Student: How does a binder grip a site where greasy side chains and exposed strand backbone lie among charged groups? My target is a FeoA-like domain-containing protein from Sutterellaceae, associated with ferrous iron transport.

The target sequence is: MSETFTLDKAAIGNELEVVGVHAEGAPEDWEIWLEEIGFTAGEPCVVLQKAALGGDPIAVRIGVSTFALRLVEARCIEVRRRD

The starting design, an 84-residue minibinder, is: NKKKEEIDRKFKEVKELIKEIEKYSDDLIMIAQFWFEADITKDLYSNFVDNGLDTDESLQIIIDILNSFLKFLNRKLAKLKAAQ

Structure prediction before any mutation:
């Protein structure tokens, strides 16, 4: 029963699981786009690295793919730790 | 010396992947320009090195991102063609 949080707050290397995508206050097509690249409920993900100045963008492994996300995109992604 | 040769190979691979992404249509180039204008190659490389990742590891992350994005573009194009 891990607490959920948004991906922009995740520490590098923590193994996570996607809970869902919520694009409140963002264009609706962001939900579609983020789900298309693999952010769907149950998928494993991990932040691999963050850019130094402000931690934006971040490099994220999602399933078998790797993408760069801006923090405004990452905060739309709800995750939990997989302990 | 072998480490330098591997790094040089990865730089060439990054350049080739960027050229492949640039071949995509206007609709998908918008998506590619989003990632490309964030200067993934330069900005992430510099920041990874500044954060203590070596050049080889940083380049590998960039290569993985570019390959994943290429796969995404191919899937998106195939879906658009199938919808016609």
């Amino acid at each position: 029963m891990s607490e959920t949080f948004t991906l922009d707050k995740a520490a590098i290397g923590n193994e996570l699981e996607v809970v869902g995508v919520h694009a409140e206050g963002a264009p609706e097509d962001w939900e579609i786009w983020l789900e298309e690249i693999g952010f769907t409920a149950g998928e494993p993900c991990v932040v691999l690295q963050k850019a130094a100045l402000g931690g934006d963008p971040i490099a994220v492994r999602i399933g078998v793919s790797t993408f760069a996300l801006r923090l405004v995109e990452a905060r739309c992604i709800e995750v939990r730790r997989r302990d | 010396n072998k480490k330098k040769e591997e790094i040089d190979r990865k730089f060439k691979e990054v350049k080739e992947l960027i050229k492949e992404i640039e071949k995509y249509s206007d609709d998908l180039i918008m998506i590619a320009q989003f990632w490309f204008e964030a200067d993934i190659t330069k900005d992430l490389y510099s920041n990874f090195v500044d954060n203590g990742l070596d050049t080889d590891e940083s380049l590998q992350i960039i290569i993985d991102i570019l390959n994943s994005f290429l796969k995404f573009l191919n899937r998106k194009l195939a879906k658009l063609k199938a919808a016609q």

Tutor: It has to cover nonpolar surface without stranding polar groups away from water. Here the binder's second helix lies against the target's Gln49, Ala51, Ala52, Pro57 and Ala68. Its third helix follows the target strand from Ser65 to Ala68 and reaches a helix bearing Trp33, Glu36 and Ile37. All structures and outcomes here are computational, so each verdict comes from prediction rather than an assay. We compare each variant with the parent, meaning the best design so far.

Student: The binder's Asn47, in helix 2, rests on the target's Ala51 and Ala52. How would N47I change engagement?

Tutor: Predicted engagement is essentially unchanged, so the parent stays. Isoleucine keeps Ala51 and trades Ala52 for Pro57, probably exchanging one small patch for another of similar worth.

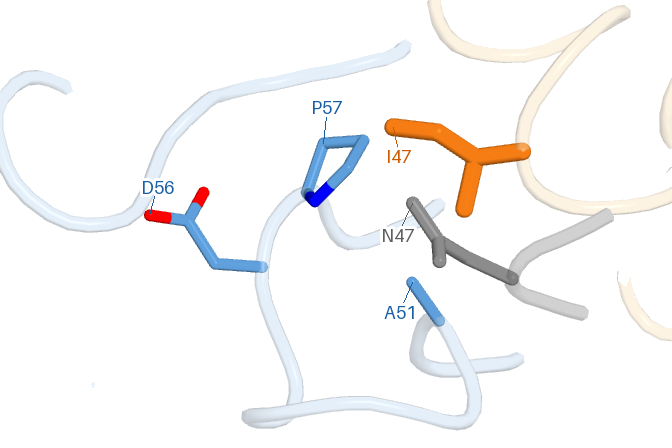
N47I near Ala51, Asp56 and Pro57, with the old side chain gray, the new one orange and target residues blue. Throughout, dashed lines are the polar contacts of just the one model drawn; the description keeps to bonds found in a majority of the models.

Student: Further along, the binder's Asn51 touches the target's Ala52. How does N51D look for binding?

Tutor: Unremarkable, with predicted binding about the same, and it isn't kept. Aspartate still touches Ala52, presumably because it closely matches asparagine in shape.

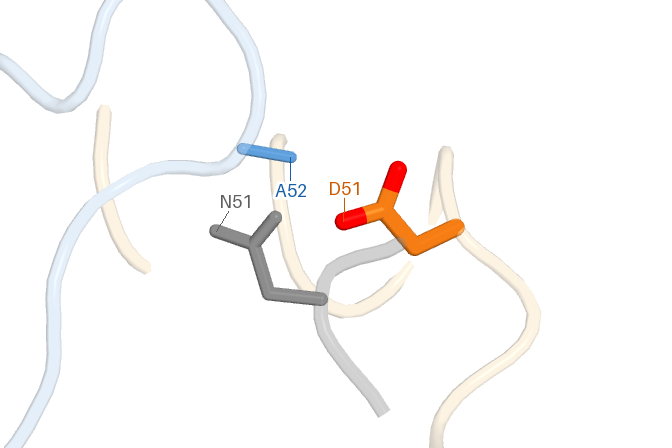
N51D beside the target's Ala52.

Student: The binder's Glu5, in helix 1, has no lasting contact with the target. Is complex formation favoured or disfavoured by E5D?

Tutor: Favoured in the model, and this variant becomes the parent. Asp5 makes no steady contact either. Elsewhere, binder Glu37 gains the target's Phe67 and binder Leu53 gains Ala52, while binder Phe72 leaves Trp33. The effect seems indirect, and the contacts don't reveal its cause.

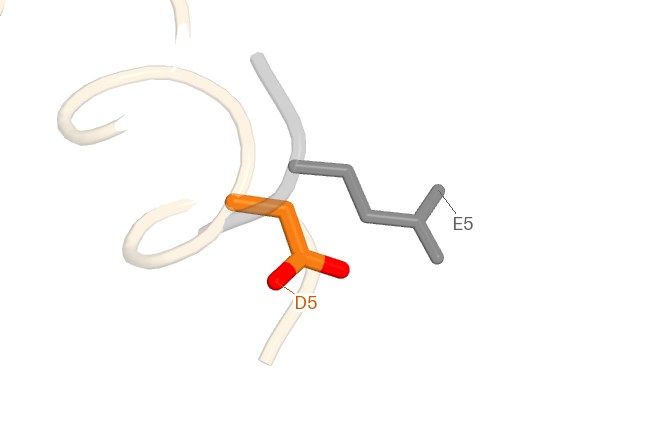
E5D, with no target residue close enough to draw.

Student: In helix 3, the binder's Ser58 grazes the target's Gln49. What is the expected affinity change for S58T?

Tutor: A decrease. Threonine also only grazes Gln49. Binder Ser68 gains packing on the target's Thr66, but the binder's Glu37, Leu44 and Leu53 lose Trp33, Ala51 and Ala52 respectively. The added methyl may disturb how the helices sit together.

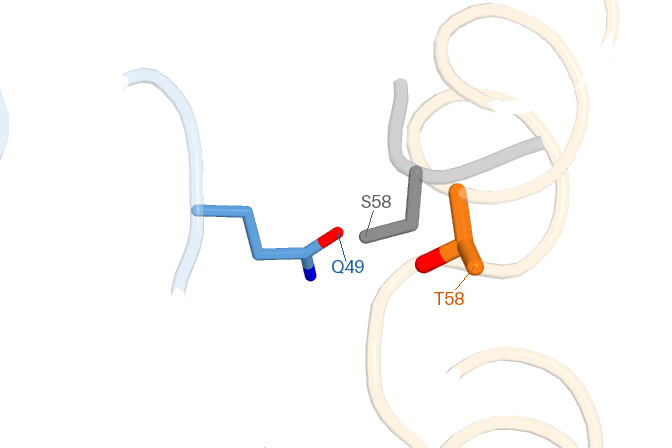
S58T beside the target's Gln49.

Student: The binder's Lys2, at the start of helix 1, has no steady target partner. Briefly, how does K2P change binding?

Tutor: It erodes predicted binding. Pro2 stays clear of the target too. Binder Phe72 regains Trp33, but binder Glu37 loses its packing on the target's Trp33 and Phe67 and its hydrogen bond to the Ala68 backbone. Why a distant proline would do that is unclear.

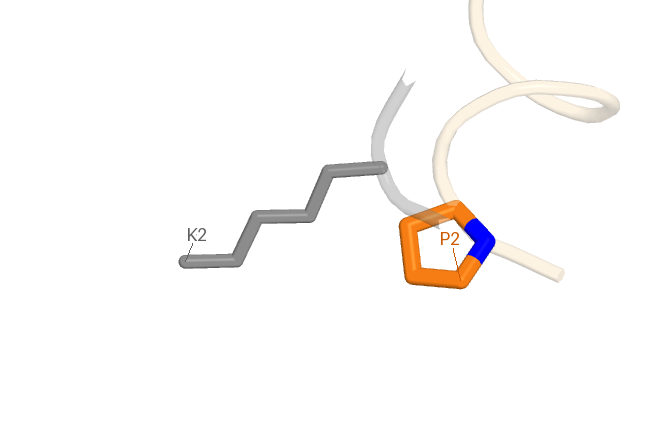
K2P, with no target residue within drawing range.

Student: Back to the binder's Asn51, against the target's Ala52. Is N51V better, worse or the same as the parent?

Tutor: Worse, by prediction. Valine still touches Ala52, but the binder's Asn47 and Leu53 let go of it, and binder Phe72 loses the target's Phe67. Since aspartate is tolerated, this position may prefer a polar side chain without branching next to the backbone.

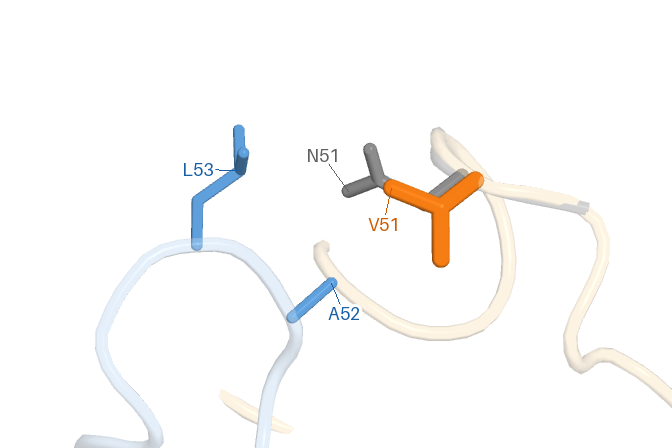
N51V near the target's Ala52 and Leu53.

Student: The binder's Lys76, in helix 3, forms a salt bridge with the target's Glu36. How would K76R change engagement?

Tutor: It weakens modelled engagement. Arginine preserves the bridge, yet binder Glu37 loses its hold on the target's Trp33, Phe67 and Ala68 backbone. Charge alone seems insufficient; the broader guanidinium group may alter how the binder settles.

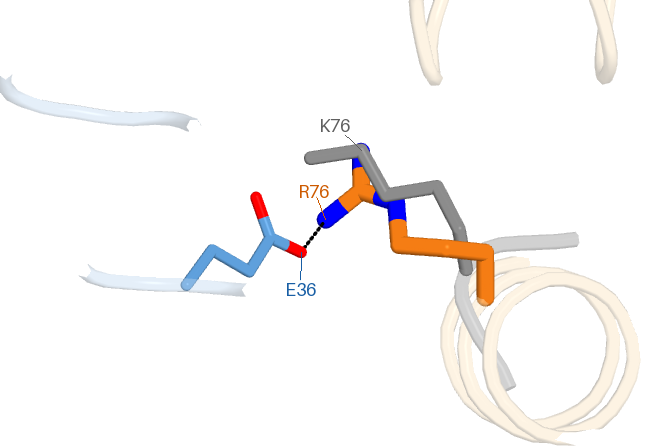
K76R beside the target's Glu36.

Student: The binder's Leu44, in helix 2, sits on the target's Ala51 and Pro57. How does L44D look?

Tutor: Very poor: predicted binding deteriorates sharply. The model cannot place this variant reliably, so there are no new contacts to describe. Burying a carboxylate against nonpolar residues would strip away its water with little in return, which is the likely problem.

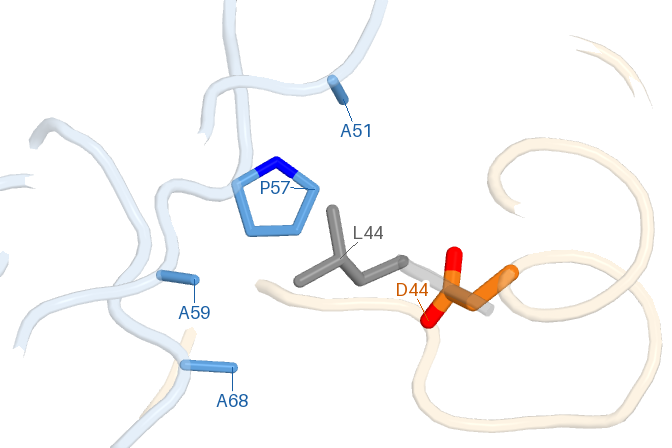
L44D with the target's Ala51, Pro57, Ala59 and Ala68.

Student: Next door, the binder's Asp43 makes a salt bridge with the target's Arg70. Does D43V favour complex formation?

Tutor: It is predicted to disfavour it. Valine leans on the target's Pro57 and the binder shifts. Binder Ile31 and Phe72 move onto the target's Trp33, while binder Gln33 and Glu37 come off it. The new nonpolar contact apparently cannot replace a charge pair that helps position the helix.

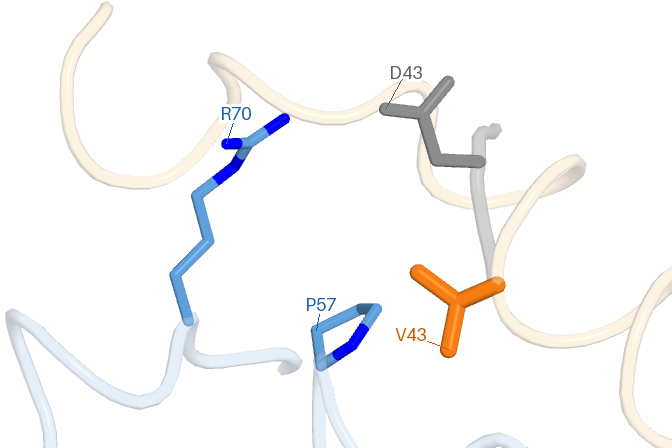
D43V near the target's Pro57 and Arg70.

Student: The binder's Glu37, also in helix 2, lies against the target's Trp33 and Phe67 and hydrogen bonds to the Ala68 backbone. What affinity change is expected for E37D?

Tutor: A large decrease. Aspartate gives up those contacts and pairs with the target's Arg70. The binder moves, and its Asp43 and Ile40 both lose Arg70. Glutamate's extra methylene probably lets it lie along the aromatic rings and still reach the backbone.

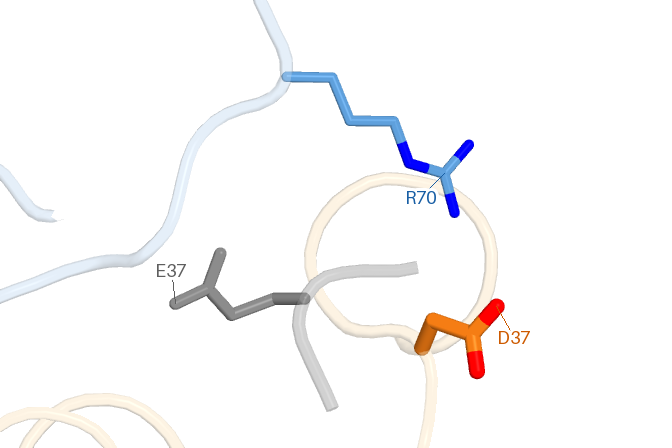
E37D beside the target's Arg70.

Student: Returning to the binder's Leu44, on the target's Ala51 and Pro57, what does L44F do to binding?

Tutor: It erodes binding in the prediction. The ring meets the target's Gln49 and Ala59 instead. Binder Asp43 loses its bridge to Arg70, and binder Glu37 slips off Trp33 and Phe67. Taken with the aspartate result, this suggests a spot needing both nonpolar character and roughly leucine's size.

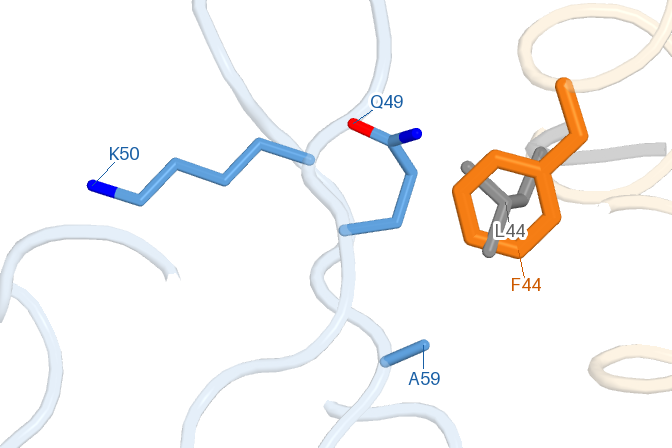
L44F near the target's Gln49, Lys50 and Ala59.

Student: The binder's Ser46, in helix 2, makes no stable target contact. Is S46N better, worse or the same?

Tutor: Much better in the prediction, so it becomes the parent, carrying E5D with it. Asn46 has no steady partner on the target either. The binder's Ile29, Ile40 and Ser68 gain packing on the target's Asp29, Leu69 and Thr66 respectively, while its Glu37 and Phe72 lose Phe67. Helix 2 may seat differently, but the contacts don't explain so large a gain.

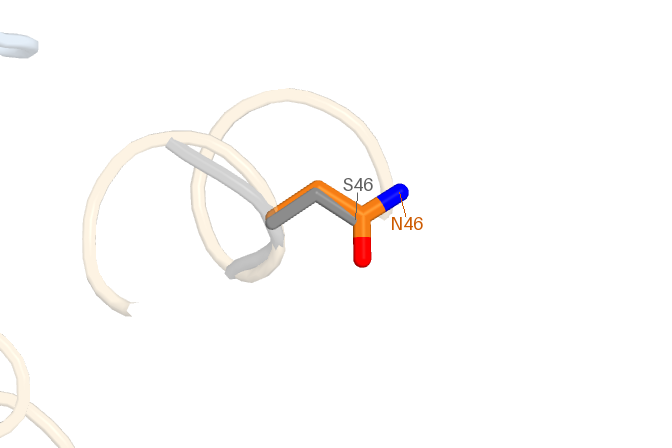
S46N, with no target residue near enough to show.

Student: The binder's Phe69, in helix 3, meets the target's Trp33 and Phe67. How would F69Q change engagement?

Tutor: It leaves predicted engagement much as it is, and the parent stands. Glutamine only brushes Phe67, and binder Ser68 loses packing on Thr66. Binder Glu37 regains Phe67, which may compensate for the missing ring.

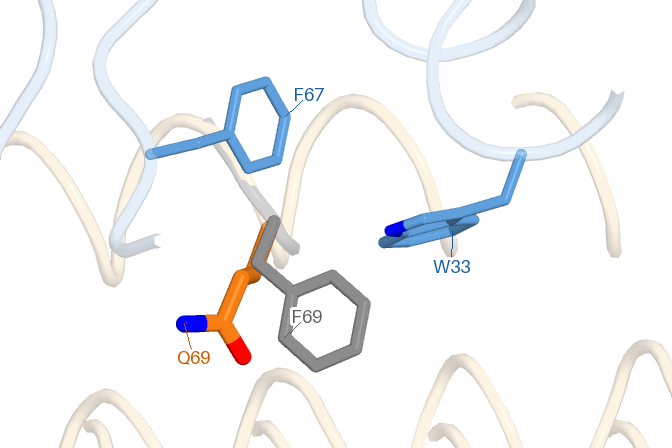
F69Q near the target's Trp33 and Phe67.

Student: A turn earlier, the binder's Ile65 covers the target's Thr66, Phe67 and Ala68. How does I65F look?

Tutor: Poor; modelled binding deteriorates. Phenylalanine keeps Thr66 and Phe67 but misses Ala68. Binder Ile40 also loses the target's Leu69, and binder Phe72 loses the target's Ile37. The ring is probably too bulky to lie snugly against this strand.

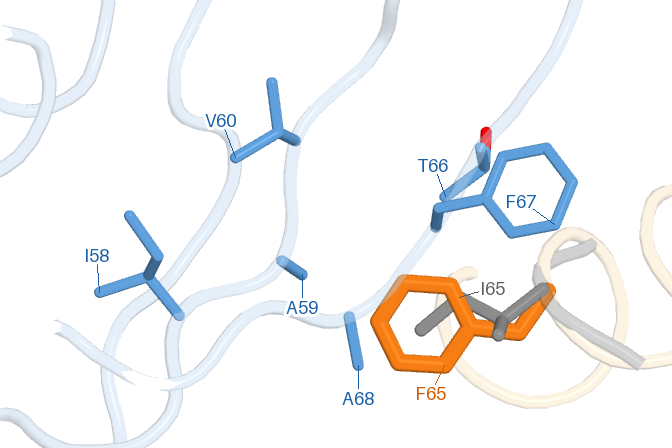
I65F among the target's Ile58, Ala59, Val60, Thr66, Phe67 and Ala68.

Student: Beside it, the binder's Asp64 rests on the target's Thr66. Is complex formation favoured or disfavoured by D64E?

Tutor: Neither, according to the model, so aspartate stays. Glutamate makes only glancing contact with the target's Leu48 and Thr66. There seems to be room for a longer acid, but little for it to gain.

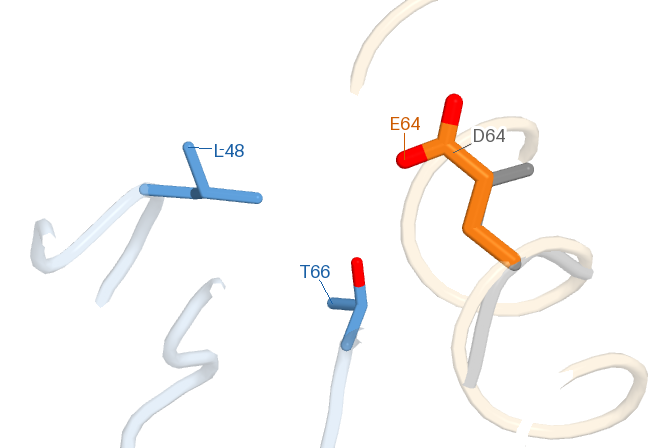
D64E near the target's Leu48 and Thr66.

Student: The binder's Phe72, in helix 3, lies against the target's Trp33, Glu36 and Ile37. What is the expected affinity change for F72L?

Tutor: None to speak of, and it isn't carried forward. Leucine retains Trp33 and Ile37 but drops Glu36, and binder Ser68 loses packing on Thr66. Nonpolar cover seems to matter more here than an aromatic ring.

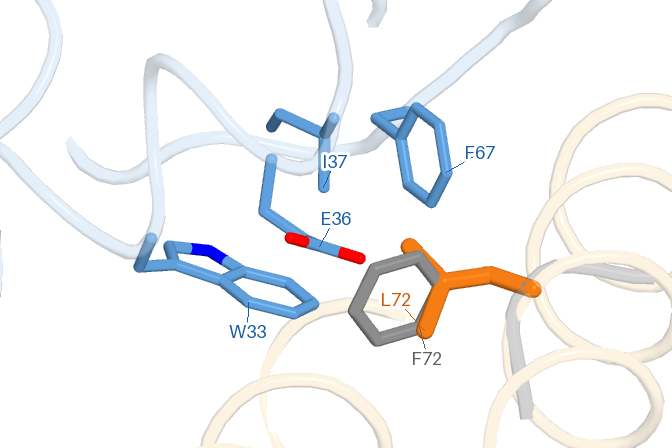
F72L with the target's Trp33, Glu36, Ile37 and Phe67.

Student: The binder's Gln33, in helix 2, leans on the target's Trp33. Briefly, how does Q33R change binding?

Tutor: It leaves predicted binding about as is, so the parent remains. Arginine stays on Trp33 and adds a salt bridge to the target's Glu73, but binder Glu37 loses its hydrogen bond to the Ala68 backbone. The gain and loss may cancel.

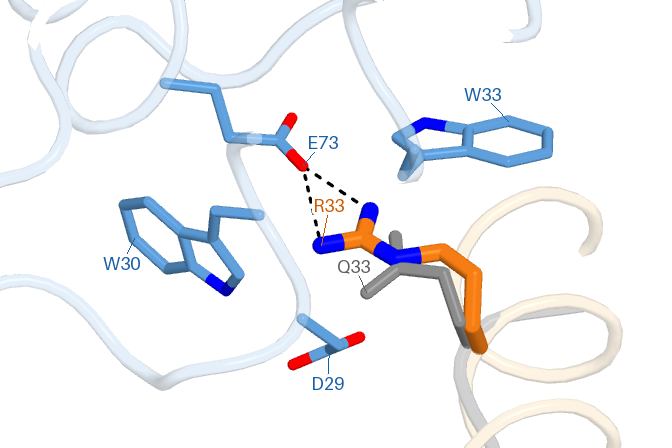
Q33R near the target's Asp29, Trp30, Trp33 and Glu73.

Student: Which design comes out best overall?

Tutor: The E5D/S46N variant, predicted to bind far better than the starting design, with a confidently modelled interface.

Its sequence is: NKKKDEIDRKFKEVKELIKEIEKYSDDLIMIAQFWFEADITKDLYNNFVDNGLDTDESLQIIIDILNSFLKFLNRKLAKLKAAQ

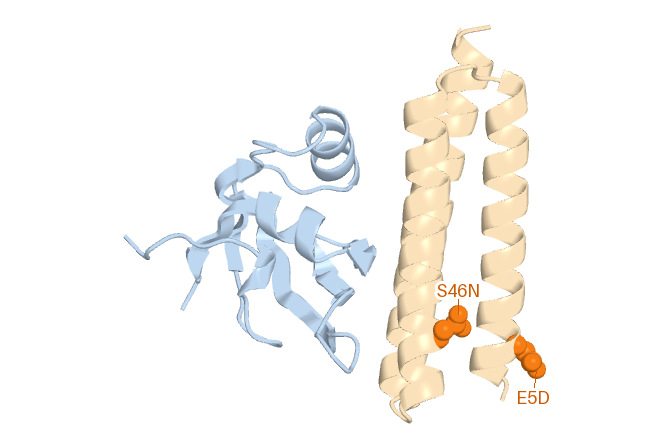
The final complex, with the target pale blue, the binder pale orange and the side chains changed by E5D/S46N as orange spheres.

Student: So what does this target want from a binder?

Tutor: The predictions favor medium aliphatic side chains against its strands and loop: binder Leu44 on the target's Ala51, Pro57 and Ala59, and binder Ile65 on Thr66, Phe67 and Ala68. Binder Ile40 and Ser68 add packing, the serine also hydrogen bonding to the Thr66 backbone, though neither is varied here.

They also favor polar groups with the proper reach: binder Glu37 for the target's Trp33 and Ala68 backbone, Asp43 for its Arg70, and Lys76 for its Glu36. Binder positions 33, 47, 64, 69 and 72 tolerate the alternatives tried, and position 51 accepts asparagine or aspartate. Asp5 and Asn46 are worth keeping, although they appear to act indirectly.

In the binder, the predictions argue most strongly against aspartate at 44 or 37. They also advise avoiding phenylalanine at 44 or 65, valine at 43 or 51, threonine at 58, arginine at 76 and proline at 2.